Engineer: Which surface of the target does this nanobody cover? The target is a HicA family toxin from a Deltaproteobacteria bacterium.

Target sequence: MARLTTSHAEKIAAKLGITPEKGRKHERVYIRWAGKIIASYGLRRGSRELSHDYVVSQIFITIRQAMDLARCPTSRDEYFETLRMHGHIPRE

Starting nanobody: QVQLQESGGGLVQAGGSLRLSCAASGITFRGGVLAWYRQTPGKQRERIAIIRAYDVTDYVDSVKGRFTISRDDAKNTMYLQMNSLIPEDTAVYYCNLYNTRNGDLVNFWGRGTQVTVSS

This is the structural model for those sequences.
């Protein structure tokens, strides 16, 4: 069963070139396009096994797409294209 | 079985106001990303307002300042307050939810409610 961890959530931020910002209870990652926040997710720190599966709905991709984004085959540009195809970013 | 149901649509004169509601059964809004879309005949559905975790909201320019999205997770309901309506706001309005269930992305739509703004 695929599962997102704290490490995956940190790697997604790194892949997207985003430094997490201080939030109320947890750090947050804000994903921007053309100056607007188009997605965001909370980074929960603690044990390295802490689940971050909730992130998939907050960034609009499946668990497999999130794993691919965190690890290797999916680039930042490919993630934004997925969002564009699904209407989360304007088509150009 | 998941159902999203919009209500509050109807006929209103230009300059008037409406408040739309979307209630869910079979799934919680808590933790999810909620949005309102609208569609006119012959056009693709357009997202006009979104509310993310911690009440972070955004709007398309055409409704900014006139429409306000909000959520009440305890009542499992989302709202769209629509003020200063113009005929161009005439559309079917749809509720949308993205959430996580069983560790993966789920996405659900309501059936839609008609809003008609007369000049």
């Amino acid at each position: 069963m695929a599962r997102l961890t704290t490490s995956h959530a940190e790697k997604i931020a790194a892949k997207l070139g985003i430094t997490p910002e201080k939030g109320r209870k947890h750090e947050r990652v804000y994903i921007r396009w053309a100056g607007k926040i188009i997605a965001s997710y909370g980074l929960r720190r603690g044990s390295r096994e802490l689940s971050h599966d909730y992130v998939v709905s907050q960034i609009f991709i499946t668990i497999r797409q999130a794993m691919d984004l965190a690890r290797c085959p999916t680039s930042r540009d490919e993630y934004f294209e997925t969002l564009r195809m699904h209407g989360h970013i304007p088509r150009e | 079985q998941v159902q999203l149901q919009e209500s509050g649509g109807g006929l209103v004169q230009a300059g008037g106001s409406l408040r739309l509601s979307c209630a869910a059964s079979g799934i919680t809004f808590r933790g999810g990303v909620l949005a309102w879309y609208r569609q006119t005949p012959g056009k693709q559905r357009e997202r006009i307002a979104i509310i993310r975790a911690y009440d972070v909201t955004d709007y398309v320019d055409s409704v900014k300042g006139r429409f306000t999205i909000s959520r009440d997770d305890a009542k499992n309901t989302m709202y769209l307050q629509m003020n200063s309506l113009i005929p161009e706001d005439t559309a079917v309005y749809y509720c949308n939810l993205y959430n996580t269930r069983n560790g993966d992305l789920v996405n659900f739509w309501g059936r839609g409610t008609q809003v008609t703004v007369s000049s």

Analyst: Numbering each chain sequentially, the binder's CDR3 covers target residues Asp53 to Ile63, a partly helical stretch, along with His88. CDR2 meets the target strands carrying Arg28, Lys36 and Ile38. All structures and outcomes here are predicted, not measured.

Engineer: How does Gly103Tyr with Asp104His change affinity?

Analyst: It probably lowers it sharply. Binder Gly103 grazes the target, while Asp104 rests on target Ile63 and hydrogen-bonds to its backbone. The mutant cannot be placed reliably, and neither mutation can be blamed alone. The starting design remains the parent.

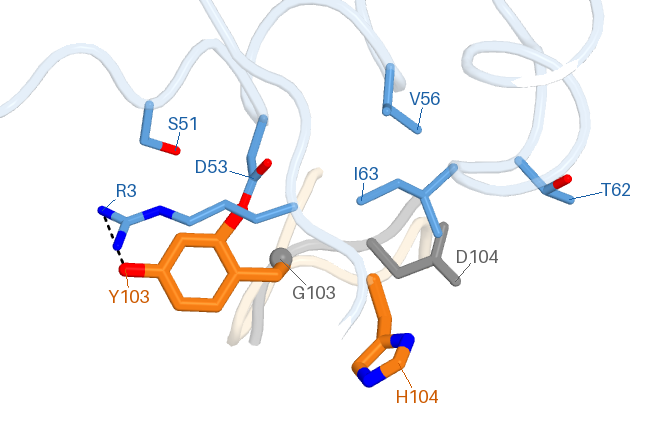
Gly103Tyr and Asp104His, with old side chains gray, new ones orange, and target residues including Asp53 and Ile63 blue. Each close-up shows one of several predicted models, with close polar atoms joined by dashes; the description keeps to bonds found in a majority of the models.

Engineer: Does the Leu105Ser mutant bind less well than the parent?

Analyst: Yes, far less well, by prediction. Binder Leu105 nestles among target Val56, Ser57, Phe60 and Ile61, and with serine no dependable binding mode emerges. A small polar group presumably leaves this largely hydrophobic patch unfilled.

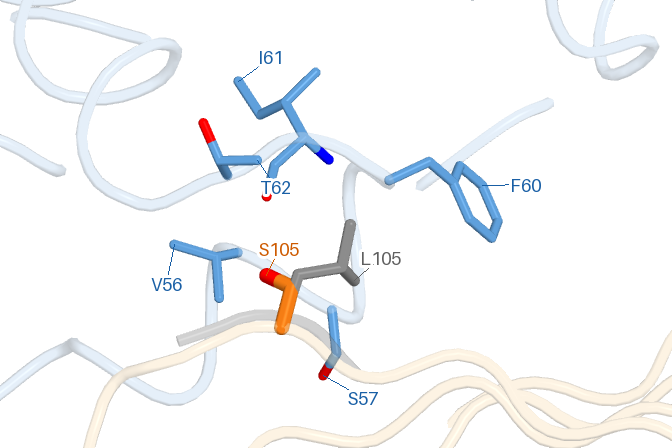
Leu105Ser laid onto the parent's pose, beside target Val56, Phe60 and Ile61.

Engineer: Does Gly31Met with Tyr54Asp weaken or strengthen binding?

Analyst: It strengthens predicted binding, and this mutant becomes the parent. In CDR1, where glycine made little contact, Met31 lies against target Tyr54 and its backbone hydrogen-bonds to target Gln58. Binder Asp54 keeps tyrosine's contact with target Arg28 and adds a salt bridge. Binder Ala53 and Thr100 also gain contacts, so credit cannot be divided here.

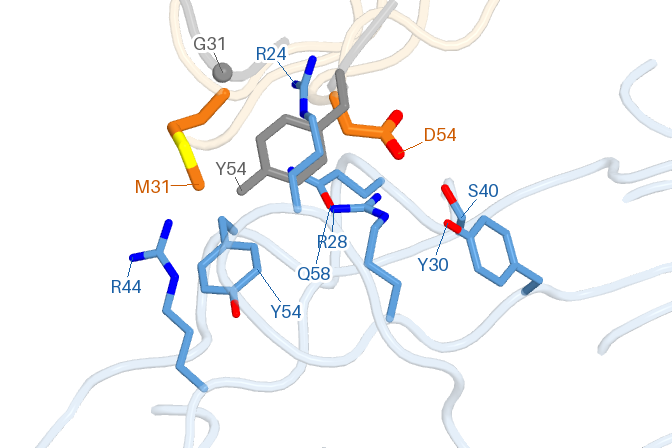
Gly31Met and Tyr54Asp with target Arg28, Tyr54 and Gln58.

Engineer: What is your best estimate for Arg52Phe: does it strengthen, weaken or preserve binding?

Analyst: It strengthens it, by this estimate, and is carried forward. The CDR2 arginine hydrogen-bonds to the backbone of target Ile37 and Ile38. Phenylalanine gives that up and lies across Ile37, Ile38 and Ala39, a nonpolar stretch that probably suits a ring better than a charge.

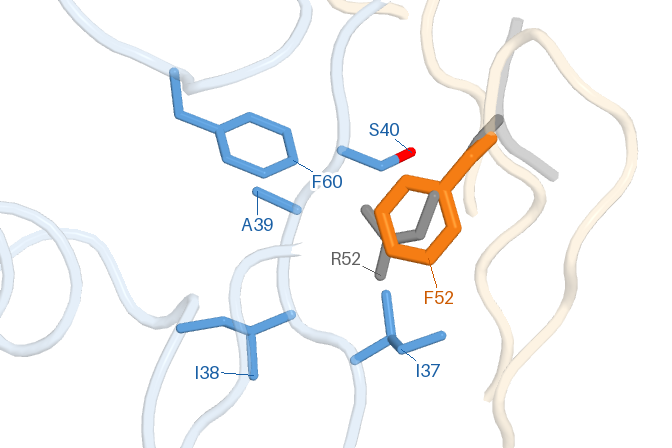
Arg52Phe with target Ile37, Ile38 and Ala39.

Engineer: What happens to affinity when Thr100Ser and Asp104Phe are introduced?

Analyst: Predicted affinity falls steeply, so both are dropped. Binder Thr100 fits against target Asp53, Tyr54 and Val56, hydrogen-bonding to Ser57 and the Asp53 backbone. Serine, lacking the methyl, only skims them. Binder Phe104 also loses aspartate's hold on target Thr62 and Ile63, and either loss could matter.

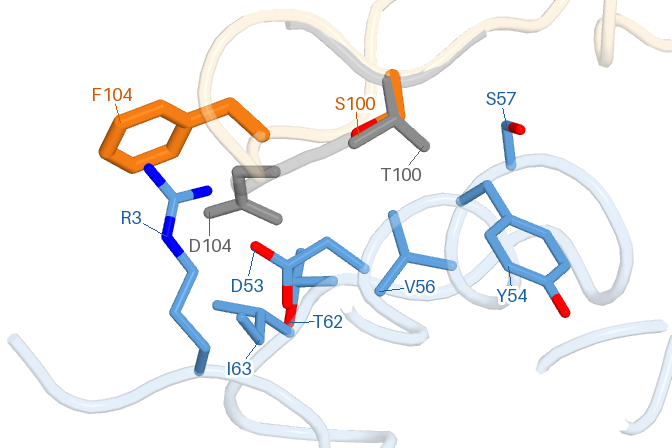
Thr100Ser and Asp104Phe with target Asp53, Val56, Ser57 and Ile63.

Engineer: Your verdict on Thr100Glu: a help, a hindrance, or neither?

Analyst: A hindrance, as modelled. Glutamate still lies against the target helix but loses threonine's hydrogen bonds. It also brings a negative charge near target Asp53, which likely repels it.

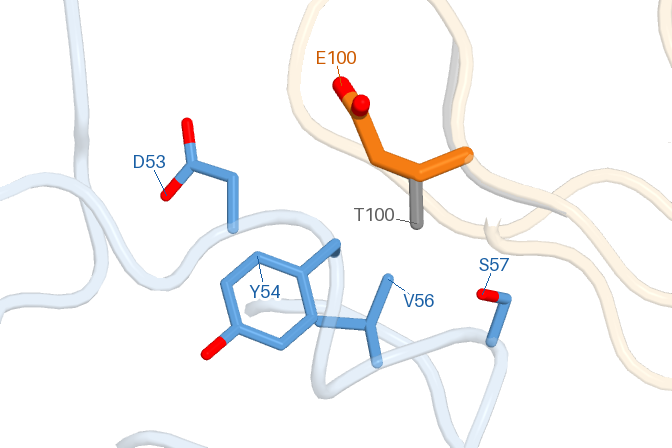
Thr100Glu with target Asp53, Tyr54, Val56 and Ser57.

Engineer: How does Tyr98His change affinity?

Analyst: It probably leaves it about unchanged. Binder Tyr98 touches target Phe60 and hydrogen-bonds to target His88. Histidine keeps only the Phe60 contact, suggesting that the hydrogen bond is dispensable. The parent retains tyrosine.

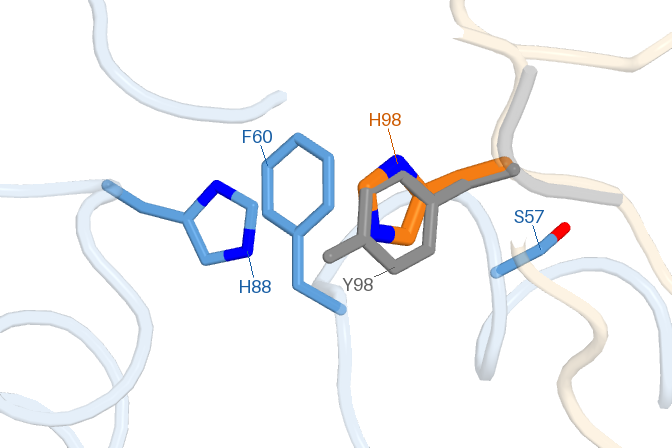
Tyr98His with target Ser57, Phe60 and His88.

Engineer: Does the mutant with Asp54Tyr and Asp104Ile bind less well than the parent?

Analyst: Yes, it is predicted to. Binder Tyr54 trades the salt bridge to target Arg28 and hydrogen bond to Tyr30 for a hydrogen bond to Arg44. Binder Ile104 lets go of target Thr62 and Ile63 and finds no stable partner. This pair alone cannot separate the costs.

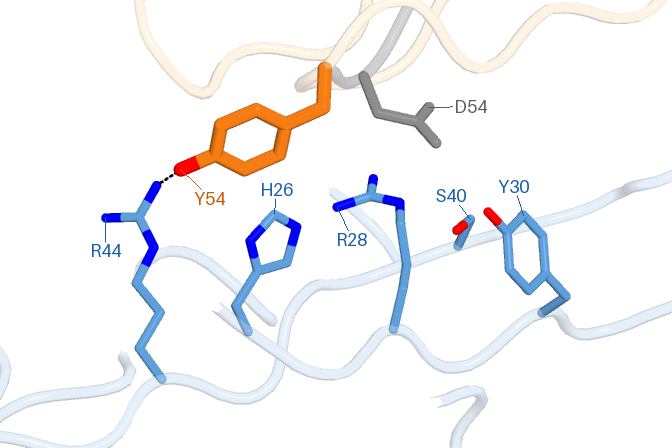
Asp54Tyr with target Arg28, Tyr30 and Arg44.

Engineer: Does Tyr98Val with Leu105Ile weaken or strengthen binding?

Analyst: Neither; computed binding is steady, and the parent stays. Valine loses target His88 but touches Ser57 and Phe60. Isoleucine covers much of leucine's patch, exchanging target Val56 for Thr62. Keeping nonpolar side chains on Phe60 seems sufficient here.

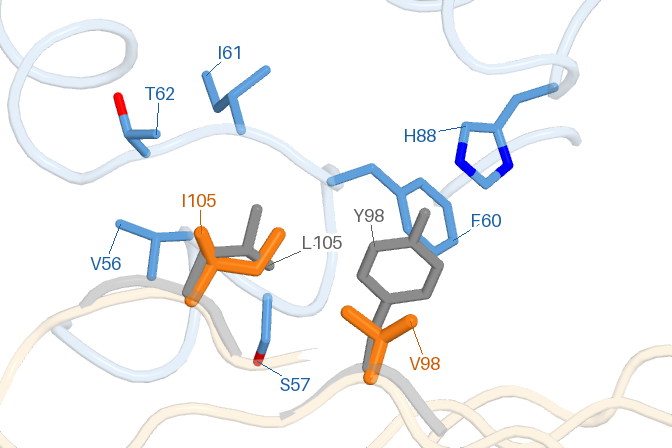
Tyr98Val and Leu105Ile with target Ser57, Phe60, Ile61 and Thr62.

Engineer: Would you estimate that Asp54Tyr alone strengthens, weakens or preserves binding?

Analyst: It weakens it, by this estimate. Tyrosine leans on target His26, giving up aspartate's bonds to Arg28 and Tyr30. Because this reverses only the earlier Tyr54Asp, it suggests that the acid contributes in its own right.

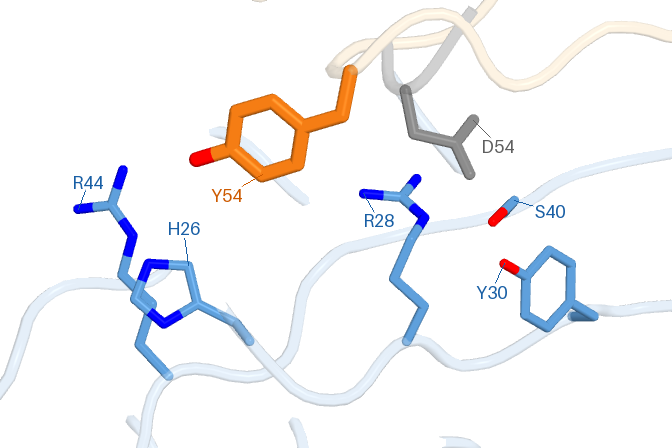
Asp54Tyr with target His26, Arg28 and Tyr30.

Engineer: What happens to affinity with Leu105Trp?

Analyst: It is expected to fall greatly. Leucine's fit against target Val56, Ser57, Phe60 and Ile61 gives way to a complex too uncertain to interpret. Tryptophan is hydrophobic too, but is probably too bulky for this site.

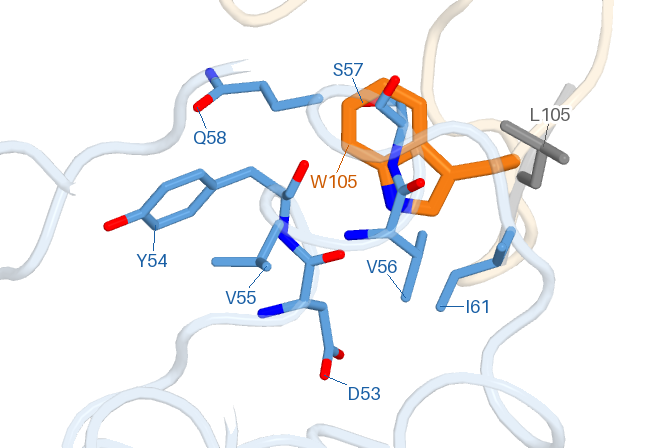
Leu105Trp laid onto the parent's pose, beside target Val56, Ser57 and Ile61.

Engineer: Is Asp104Asn with Leu105Ile a help, a hindrance, or neither?

Analyst: Neither, really, in the prediction, so the parent is unchanged. Asparagine preserves aspartate's contacts, including the hydrogen bond to the target Ile63 backbone, so the charge appears unnecessary. Isoleucine keeps leucine's partners and also reaches target Thr62.

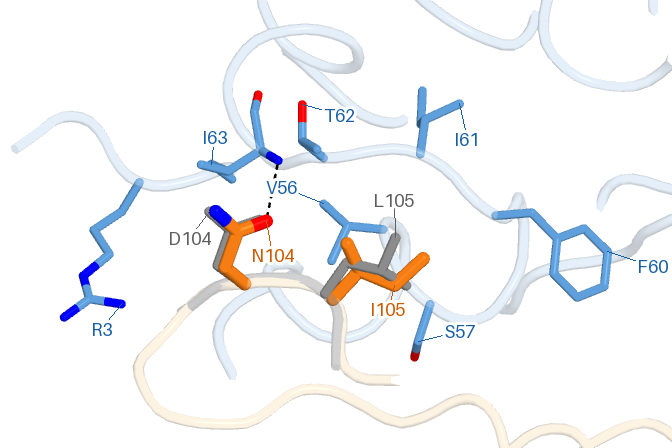
Asp104Asn and Leu105Ile with target Phe60, Thr62 and Ile63.

Engineer: How does Tyr98Arg with Leu105Gly change affinity?

Analyst: It probably lowers it a great deal. Arginine stays on target Phe60 but loses His88. Glycine has no side chain to fill leucine's place and merely brushes target Val56 and Ser57. Binder Thr100 also slips off that valine.

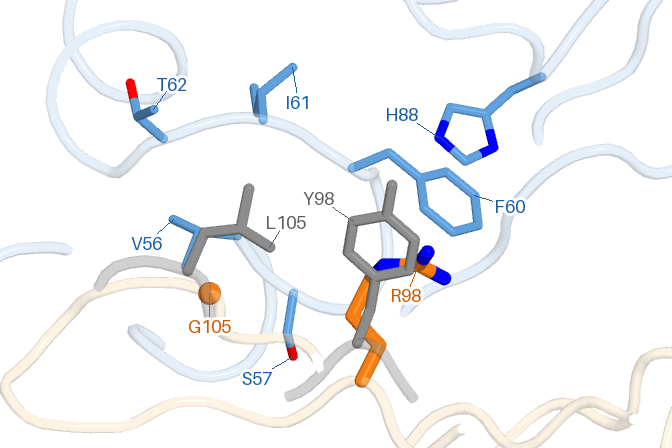
Tyr98Arg and Leu105Gly with target Val56, Ser57, Phe60 and His88.

Engineer: Does Tyr98Arg alone bind less well than the parent?

Analyst: Yes, though the predicted loss is smaller, implying that glycine adds to the previous drop. Arginine touches target Phe60 and His88 without tyrosine's hydrogen bond, but histidine and valine manage without it too. A likelier cause is that binder Leu105 loses target Phe60 as well as Val56.

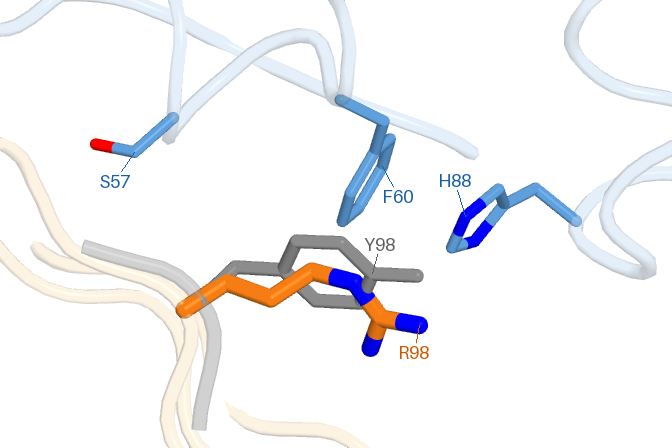
Tyr98Arg with target Ser57, Phe60 and His88.

Engineer: Does Asp54Ser weaken or strengthen binding?

Analyst: It weakens modelled binding. Serine still touches target Arg28 but loses the salt bridge and the hydrogen bond to target Tyr30. Binder Asp55 also loses its salt bridge to target Arg24. With both serine and tyrosine falling short, negative charge seems to be what counts.

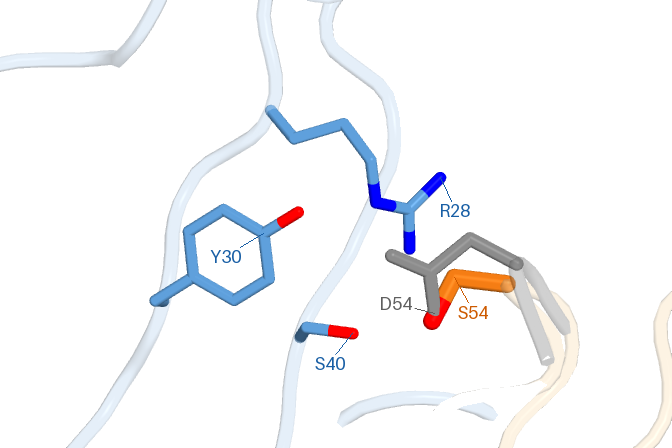
Asp54Ser with target Arg28, Tyr30 and Ser40.

Engineer: What is your best estimate for Asp58Ser?

Analyst: It preserves binding, by this estimate, and the parent keeps aspartate. The CDR2 salt bridge to target Lys36 disappears, as does that between binder Asp55 and target Arg24. The contacts do not explain why this costs so little.

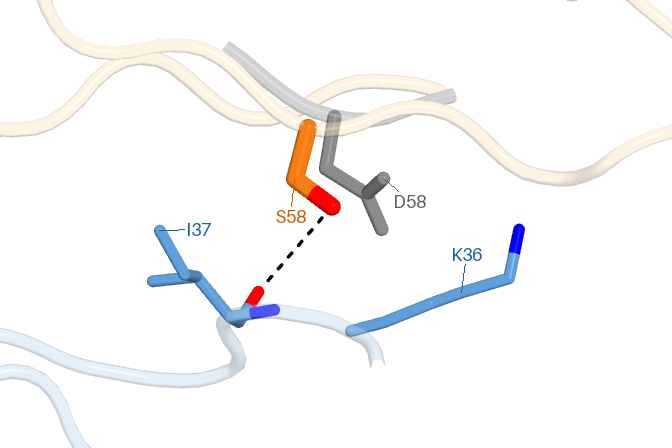
Asp58Ser with target Lys36 and Ile37.

Engineer: What happens to affinity when Ala53Pro and Asp54Glu are introduced?

Analyst: Predicted affinity rises, and both are kept. Proline settles against target Gln58, which alanine hardly reached, and gains a backbone hydrogen bond to target Arg28. Glutamate retains the Arg28 salt bridge and, though it loses target Tyr30, hydrogen-bonds to the backbone of target Arg24 and Lys25. Binder Phe52 shifts from target Ile37 and Ile38 toward Ser40 and Phe60. A stiffer loop and a longer acid may both help, but neither is isolated.

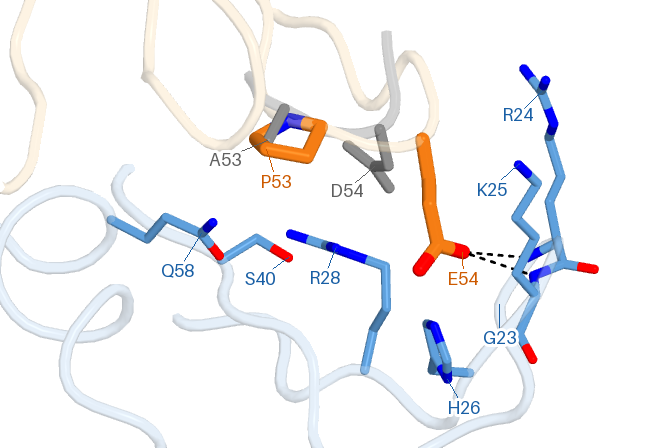
Ala53Pro and Asp54Glu with target Arg24, Lys25, Arg28 and Gln58.

Engineer: Which design is best overall?

Analyst: That mutant, which differs from the start by Gly31Met, Arg52Phe, Ala53Pro and Tyr54Glu. It is predicted to bind far better, with a confidently modelled interface.

Final sequence: QVQLQESGGGLVQAGGSLRLSCAASGITFRMGVLAWYRQTPGKQRERIAIIFPEDVTDYVDSVKGRFTISRDDAKNTMYLQMNSLIPEDTAVYYCNLYNTRNGDLVNFWGRGTQVTVSS

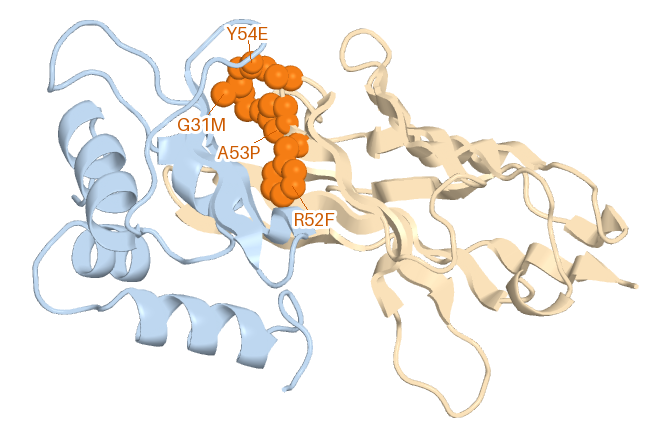
The final complex, with the target pale blue, the binder pale orange, and side chains that differ from the start as orange spheres.

Engineer: What does this target want from a binder?

Analyst: In CDR3, the predictions favor leucine or isoleucine at 105, filling the patch around target Phe60 and Ile61, and threonine at 100, hydrogen-bonding to the target helix. Aspartate or asparagine at binder position 104 keeps the bond to the target Ile63 backbone. Binder position 98 accepts tyrosine, histidine or, alongside Ile105, valine.

In CDR2, they favor phenylalanine at 52 against the target strand and an acid at 54 facing target Arg28, best as glutamate paired with binder Pro53. Binder Met31 adds CDR1 contacts, though its own contribution is unknown, while the salt bridge from binder Asp58 appears optional.

They disfavor tiny or very bulky side chains at binder position 105, glutamate at 100, arginine at 98, and serine or tyrosine at 54. Histidine, phenylalanine and isoleucine at 104 deserve caution, although each appears only alongside another mutation.